# Mutating a minibinder against a Thermoprotei flavin reductase

The target is a flavin reductase from Thermoprotei: MELADIFRDVMRRYPTGVTVVTSYLEGAPSGLTVNSFTSISIKPPTIGVFITTGSTGYRAIRSTGLYAVNILKHDQDWIAKRFSLDPPGKRFIDLRWFRSRVLGLPVISDSLAYIEAKVVSEIDIADHTLFVGEVVSAEILNDAEPLVYHMRTYKKV

The starting design is a 77-residue minibinder: QNEYYSYDYPGYLDVTPEELAEAIMGYIGSDDEELYERAKELVEEKLSKFEEGEDGEYIVNQADLDKINLEVLEELR

Co-folded model of the target and the binder:
């Protein structure tokens, strides 16, 4: 078994939350499902997301310098699927969303929470770009259980 | 258990031609079986350039997937 294959198998055993990272591309809302999200610091409040370099999501964040992280709840696996597999142009069609309080970024209605950030650093690493964001606002939207990704399956707690 | 077509860490997806064709058909808003078969044929052609995974899956990153989706949609016009 090649190293890449076993590495992917090992990573599948690591459970994660599921997010949709949103911004704008050419004035239209843009979003991409991401589980490679982390908090970095409390002071100042800092987060990071790893985005495939050259993807639609990469171009959106790069063009605005802004992104929101939408933390998904247990029954939003259909949103996670839409924002990973579907063509980018209609991901927000027939989806309830609103503009975030401070930066006006797309927020998926009924998600657990969202975080708005301004990009303060970009770091290219292999075929991904780390977008380091300083948090300007965060809001909890409900107390439902989270969506979990584990063993290539969406689960709830 | 729920079945997902989800991304793998870090940002790679294991996708079958059927799954991607279904996503494209949902985007178009069509149940036309002939259009589905054409979409699947185009998707298979595009995916054939990428590393094969298990059980008829292909390993793609999100940038490549975005490009495939747009190319297939354009060719279906």
């Amino acid at each position: 078994m090649e190293l890449a294959d076993i590495f992917r198998d090992v990573m599948r055993r690591y459970p994660t939350g599921v997010t949709v990272v949103t911004s704008y591309l050419e004035g239209a809302p843009s979003g991409l499902t991401v589980n490679s999200f982390t908090s970095i610091s409390i002071k100042p409040p800092t987060i990071g997301v790893f985005i495939t370099t050259g993807s639609t999501g990469y171009r959106a964040i790069r063009s605005t310098g802004l992104y929101a992280v939408n933390i998904l709840k247990h029954d939003q696996d259909w949103i996670a699927k839409r924002f990973s597999l579907d063509p980018p142009g209609k991901r927000f069609i027939d989806l309830r969303w609103f503009r975030s309080r401070v930066l006006g970024l797309p927020v998926i209605s009924d998600s657990l929470a969202y975080i708005e950030a301004k990009v303060v650093s970009e770091i290219d690493i292999a075929d991904h770009t780390l977008f380091v964001g300083e948090v300007v606002s965060a809001e909890i939207l409900n107390d439902a259980e989270p969506l979990v990704y584990h063993m290539r399956t969406y689960k709830k707690v | 258990q729920n079945e997902y077509y989800s991304y793998d860490y870090p940002g790679y997806l294991d996708v079958t031609p059927e799954e991607l064709a279904e996503a494209i058909m949902g985007y178009i808003g069509s149940d036309d079986e002939e259009l589905y078969e054409r979409a699947k044929e185009l998707v298979e052609e595009k995916l054939s350039k990428f590393e094969e995974g298990e059980d008829g899956e292909y390993i793609v990153n999100q940038a490549d997937l975005d490009k495939i989706n747009l190319e297939v949609l354009e060719e279906l016009r």

The target's site includes a basic patch (R8, R12, R152), nonpolar side chains (F7, M11, L85), a polar loop (N35, S36) and a glycine-containing stretch (T52 to T56). All structures and outcomes here are computed predictions, untested by experiment.

Each trial mutates the template, the best design so far. Target residues are labelled as such, and all others belong to the binder.

## Trial 1: G11W and A63S

Loop residue G11 grazes target T52 and H128, while A63 in helix 3 rests against target G54 and S55. One would expect this variant to bind more weakly than the template. It has no reliable pose, so crowding at these small residues is only a guess.

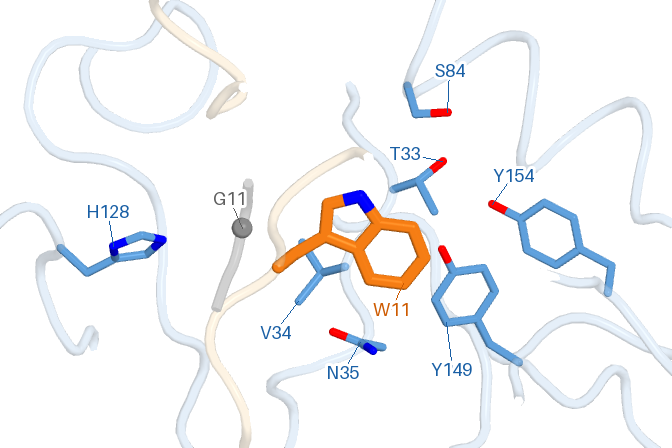
G11W near target N35, H128 and Y149, with the old side chain gray, the new one orange and target residues blue. Throughout, dashed lines are the polar contacts of just the one model drawn; the text follows the consensus of the predictions, so the two can differ.

## Trial 2: S6E and A63P

Loop residue S6 lies against target Y149, and A63 against target G54 and S55. Predicted target engagement is reduced. The binder cannot be placed with confidence, although proline may disturb the local backbone.

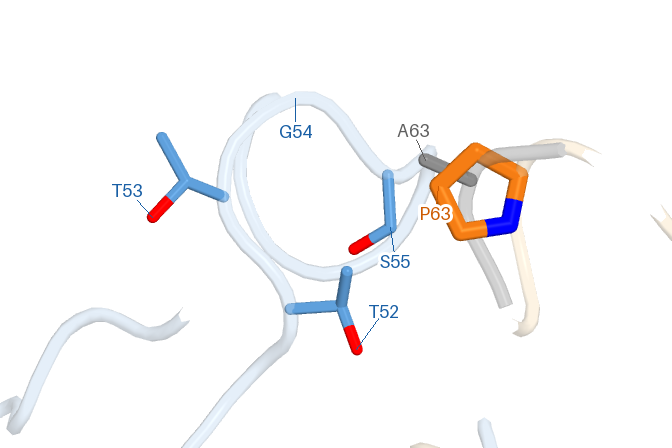
A63P beside target T52 through S55.

## Trial 3: D14E and D66V

D14 in strand 1 forms salt bridges with target R8, R12 and R152, and D66 in helix 3 hydrogen-bonds to target T56. With both mutations in place, computed affinity is lower. No dependable pose emerges, but valine's side chain cannot hydrogen-bond, which may contribute.

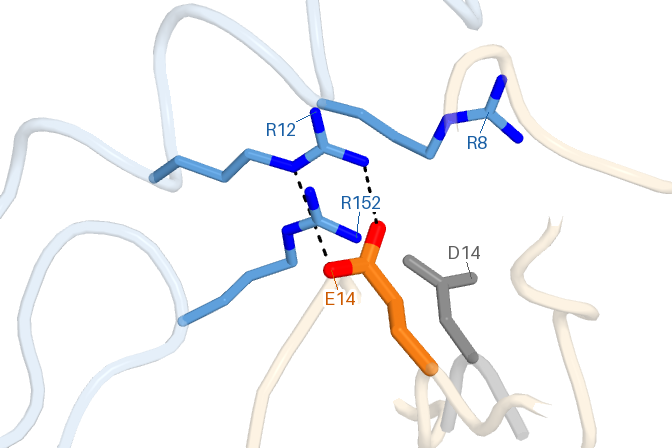
D14E among target R8, R12 and R152.

## Trial 4: D14W and E19A

D14 pairs with the target's basic patch, while E19 in helix 1 has no lasting contact. Judged against the template, the pair improves predicted binding and is carried forward.

W14 lies against target R8, R12 and R152, and A19 brushes target L85. E51 replaces D8 in a salt bridge with target R8. An aromatic ring plausibly suits the flat, charged ends of arginines, though neither mutation is tested alone.

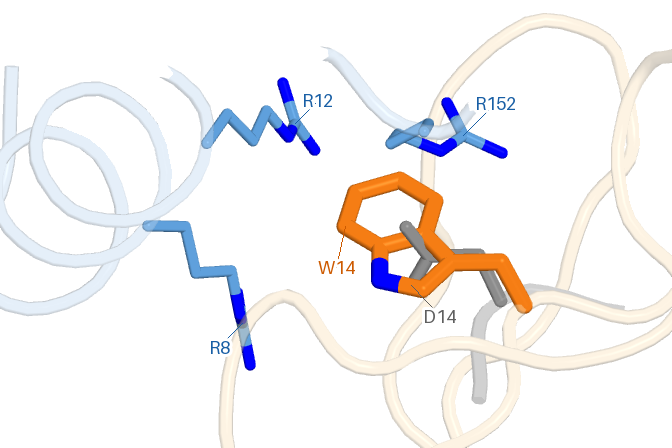
D14W among target R8, R12 and R152.

## Trial 5: P10D and I59W

Loop residue P10 touches target H128 and hydrogen-bonds to it through the backbone, while I59 in strand 2 meets target R8. If both mutations are introduced, binding is predicted to improve, so they join the template.

D10 adds a backbone hydrogen bond to target N35, and W59 stays against target R8. Y5, S6 and Y7 gain hydrogen bonds to target S84, R152 and N35, respectively. A better-seated loop, a broader surface against arginine, or both may be responsible.

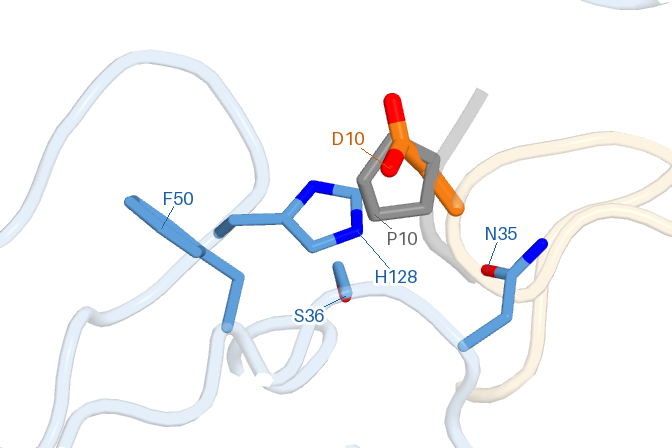
P10D near target N35, S36 and H128.

## Trial 6: Y27E and A63F

Y27 in helix 1 covers target P87, G89 and K90, and A63 adjoins target G54 and S55. One would expect much weaker binding from this variant. Its placement is uncertain, but lost aromatic packing and excess bulk at 63 are both plausible causes.

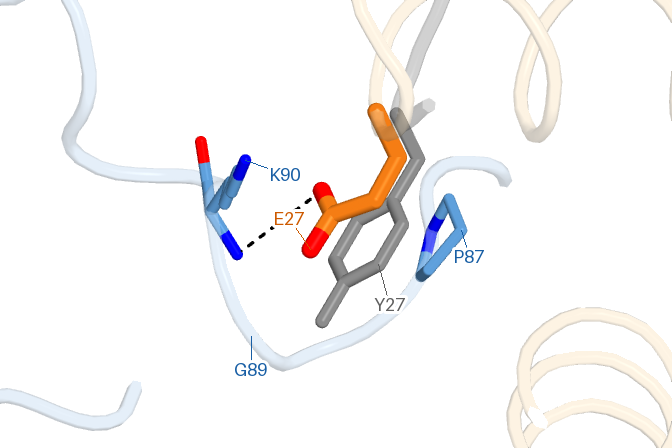
Y27E beside target P87, G89 and K90.

## Trial 7: Y9I and G53T

Both positions lie in loops: Y9 contacts target M11 and T16, while G53 has no steady partner. Modelled engagement falls relative to the template. I9 meets target R8 and M11, T53 stays unengaged, and D10 loses its backbone bond to target N35. That loss may matter, as may the flexibility surrendered with glycine.

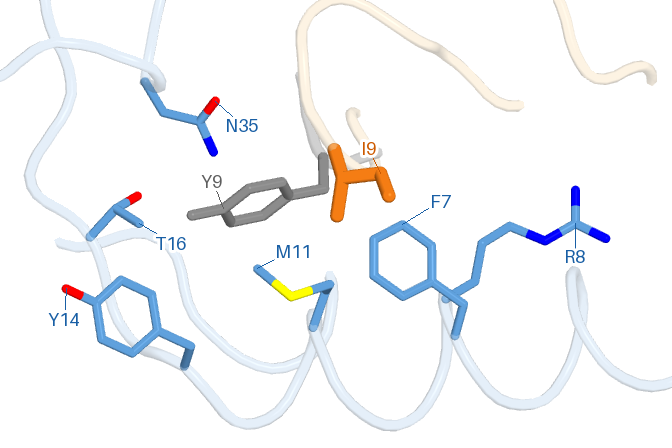
Y9I near target R8, M11 and T16.

## Trial 8: Q62H and A63L

In helix 3, Q62 touches target L32 and hydrogen-bonds to the backbone of target S84, while A63 meets target G54 and S55. Once both are replaced, predicted affinity is lower. H62 touches target S84 without that bond, and L63 touches target G54. The binder shifts and Y5 and S6 lose contacts, suggesting that the larger residues fit poorly.

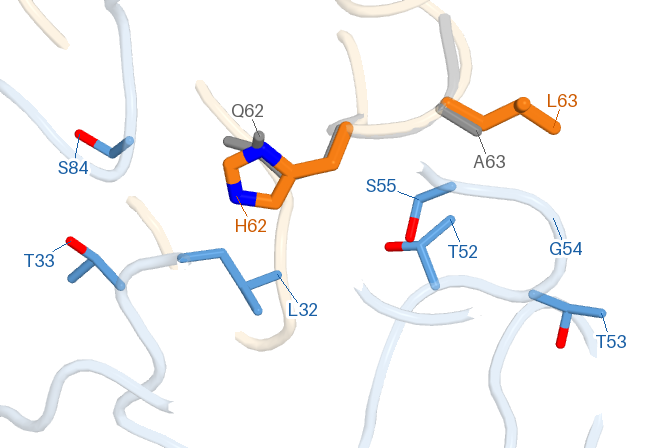
Q62H and A63L near target L32, G54 and S84.

## Trial 9: Y5R and Q62E

Loop residue Y5 rests on target K81 and L85, and both Y5 and Q62 hydrogen-bond to target S84. Against the template, these mutations greatly diminish predicted binding. R5 only grazes target R152, and E62 skims target L32, T52 and S55. Glutamate cannot donate a hydrogen bond to a backbone carbonyl, which probably compounds the loss of the ring.

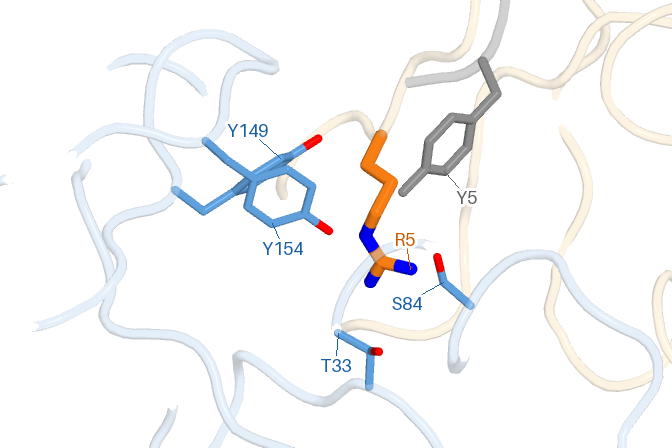
Y5R near target S84, Y149 and Y154, with the old binder laid onto the new pose.

## Trial 10: L20V and L65F

L20 in helix 1 lightly touches target L85, and L65 in helix 3 brushes target S84 and L85. With these mutations, binding is expected to weaken sharply. V20 loses contact, F65 presses on target L85, and D66 gains a salt bridge with target R91, but Y5 and S6 lose hydrogen bonds. Altered helix packing may unseat their loop.

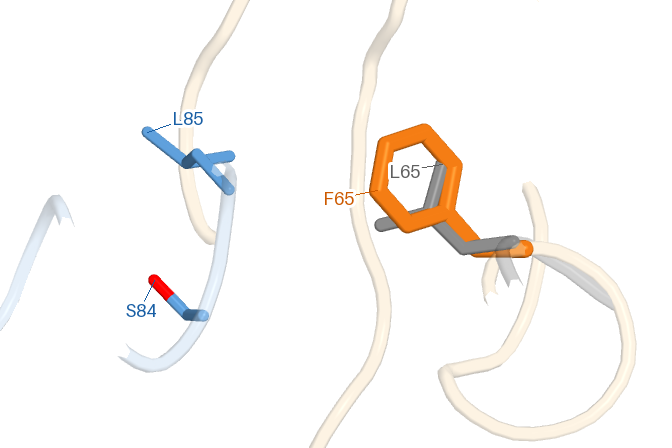
L65F beside target S84 and L85.

## Trial 11: L20I and A23Q

In helix 1, L20 skims target L85 and A23 sits against it. One would expect this variant to bind far more weakly. No trustworthy pose explains why, though glutamine may be too large for alanine's place.

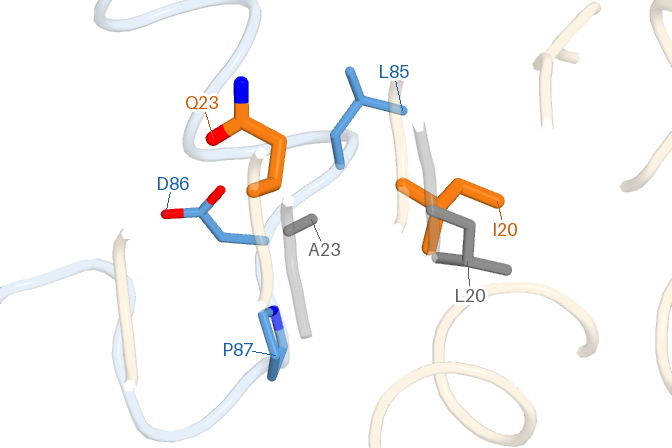
A23Q and L20I near target L85, D86 and P87.

## Trial 12: A23T and Q62E

A23 contacts target L85, and Q62 bonds to the backbone of target S84. Predicted engagement is greatly reduced. Both new residues make only glancing contacts, and Y5 and S6 lose hydrogen bonds. The resemblance to trial 9 casts suspicion on Q62E without isolating it.

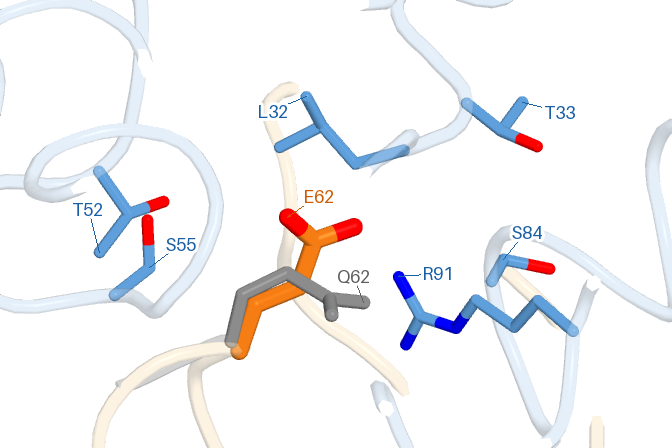
Q62E near target L32, S55 and S84.

## Trial 13: L13Q and W59Q

L13 in strand 1 lies against target S84, and W59 against target R8. With glutamine at both positions, computed affinity is much lower. Q13 still touches target S84 and Q59 hydrogen-bonds to target R8, but S6, Y7 and D10 lose hydrogen bonds. The nonpolar strand residues may help support that loop.

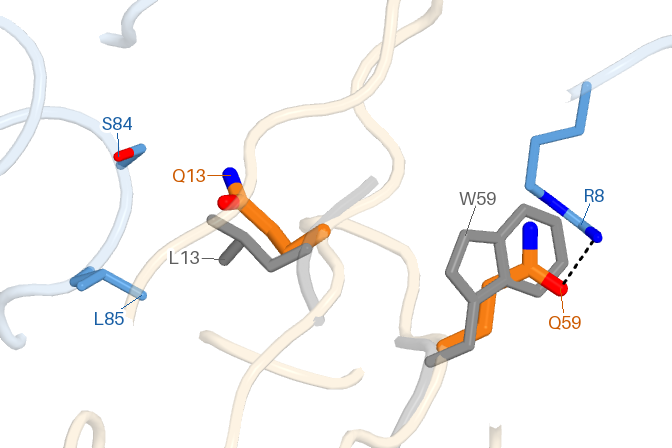
L13Q and W59Q near target R8, S84 and L85.

## Trial 14: Y9L and D10L

Y9 touches target M11 and T16, while D10 makes backbone hydrogen bonds to target N35 and H128. Judged against the template, the pair diminishes predicted binding. L9 reaches target F7 and M11, and L10 keeps only the bond to target H128. Leucine at 10 probably suits these polar surroundings less well.

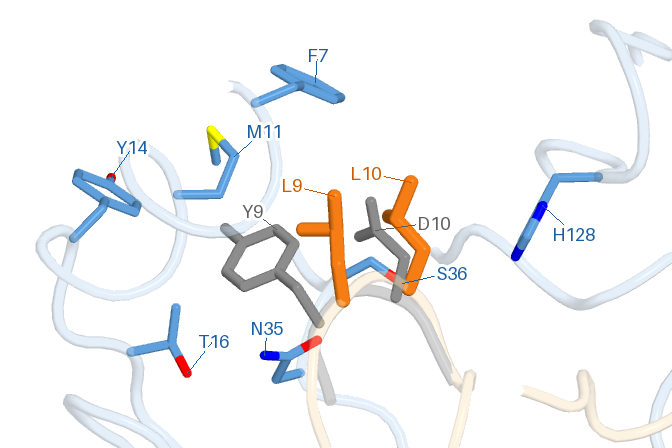
Y9L and D10L near target F7, M11, N35 and H128.

## Trial 15: A23T and N61W

A23 meets target L85, and N61 in strand 2 meets target T52. If both mutations are made, binding is predicted to weaken greatly. The pose is unresolved, but either larger side chain could crowd the interface.

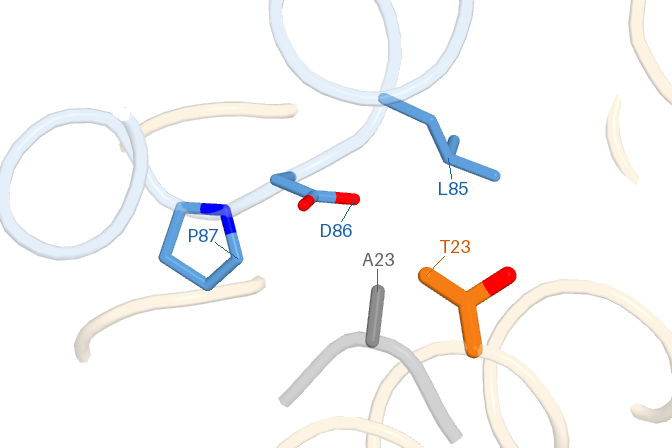
A23T beside target L85, D86 and P87.

## Trial 16: Y5R and Y7K

Y5 contacts target K81, S84 and L85. In the same loop, Y7 nestles among target T33, S84 and Y154 and hydrogen-bonds to target N35 and Y149. One would expect much weaker binding after these mutations. R5 approaches the like-charged target R152, and K7 retains only packing against target Y149. Repulsion and lost aromatic surface are likely causes.

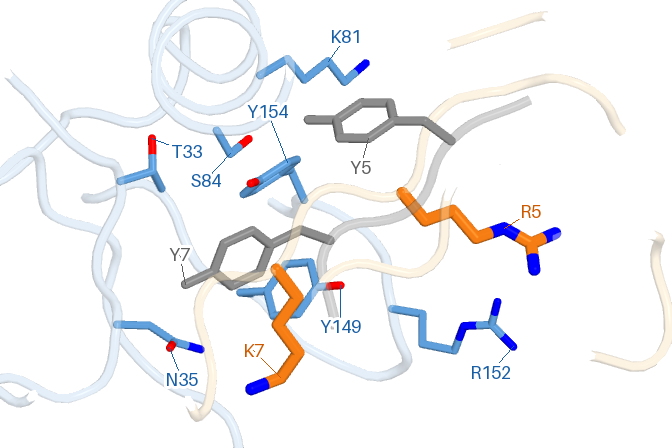
Y7K and Y5R near target N35, Y149 and R152.

## Trial 17: Y9V and E57K

Y9 touches target M11 and T16, and loop residue E57 forms a salt bridge with target R152. Predicted engagement improves, and both mutations enter the template.

V9 lies against target F7 and M11, K57 has no lasting contact, and D8 settles against target R8 and R12. Compact valine may let the loop fit better. However, the salt bridge and hydrogen bonds from Y5 and S6 are lost, and leucine reaches the same partners in trial 14, so contacts do not fully explain the gain.

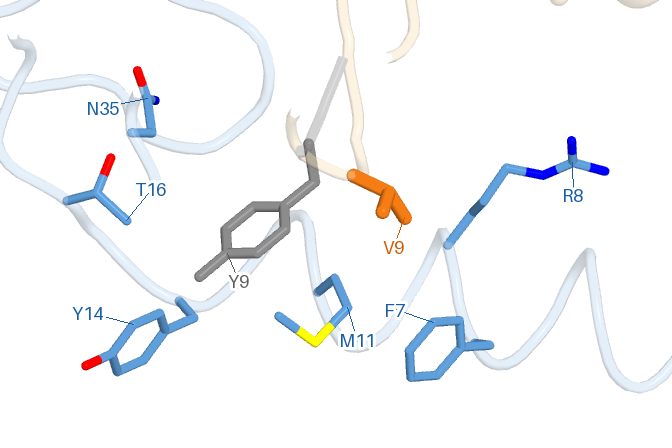
Y9V near target F7, M11 and T16.

## Trial 18: D10P and W14D

These mutations restore starting residues. D10 now hydrogen-bonds to target N35, S36 and H128, and W14 rests on target R8. Once both are reverted, predicted affinity is much lower. D14 regains salt bridges with target R12 and R152, but P10 bonds only to target H128, and Y7 loses its bond to target N35. Charge pairing apparently cannot offset the combined losses.

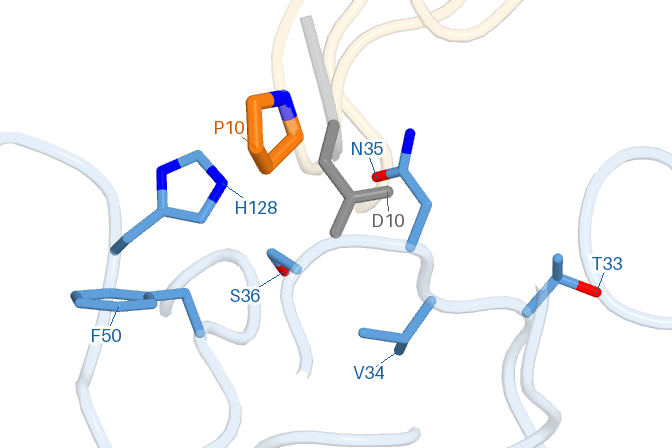
D10P near target V34, N35, S36 and H128.

## The design with Y9V, P10D, D14W, E19A, E57K and I59W

The best design comes from trial 17 and is predicted to bind far better than the start, with a confidently modelled interface: QNEYYSYDVDGYLWVTPEALAEAIMGYIGSDDEELYERAKELVEEKLSKFEEGEDGKYWVNQADLDKINLEVLEELR

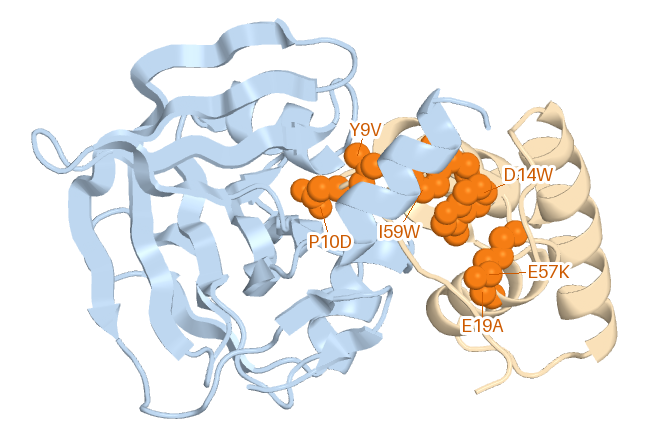
The final complex, with the target pale blue, the binder pale orange and side chains that differ from the start as orange spheres.

## What this target wants from a binder

The predictions favor a loop with aromatic Y5 against target K81 and L85, Y7 against target N35 and Y149, compact V9 beside target F7 and M11, and D10 hydrogen-bonding to target N35 and S36. At the target's basic patch, they favor tryptophans at 14 and 59, with D8 and E51 supplying salt bridges.

Elsewhere, the favored design keeps nonpolar L13, aromatic Y27, small alanines at 23 and 63, and hydrogen bonds from Q62 and D66 to target S84 and T56, respectively.

The predictions argue against positive charges at 5 and 7, larger residues at 23 and 63, glutamate at 62, and glutamines at 13 and 59. Because every trial pairs two mutations, each single-position preference remains an inference.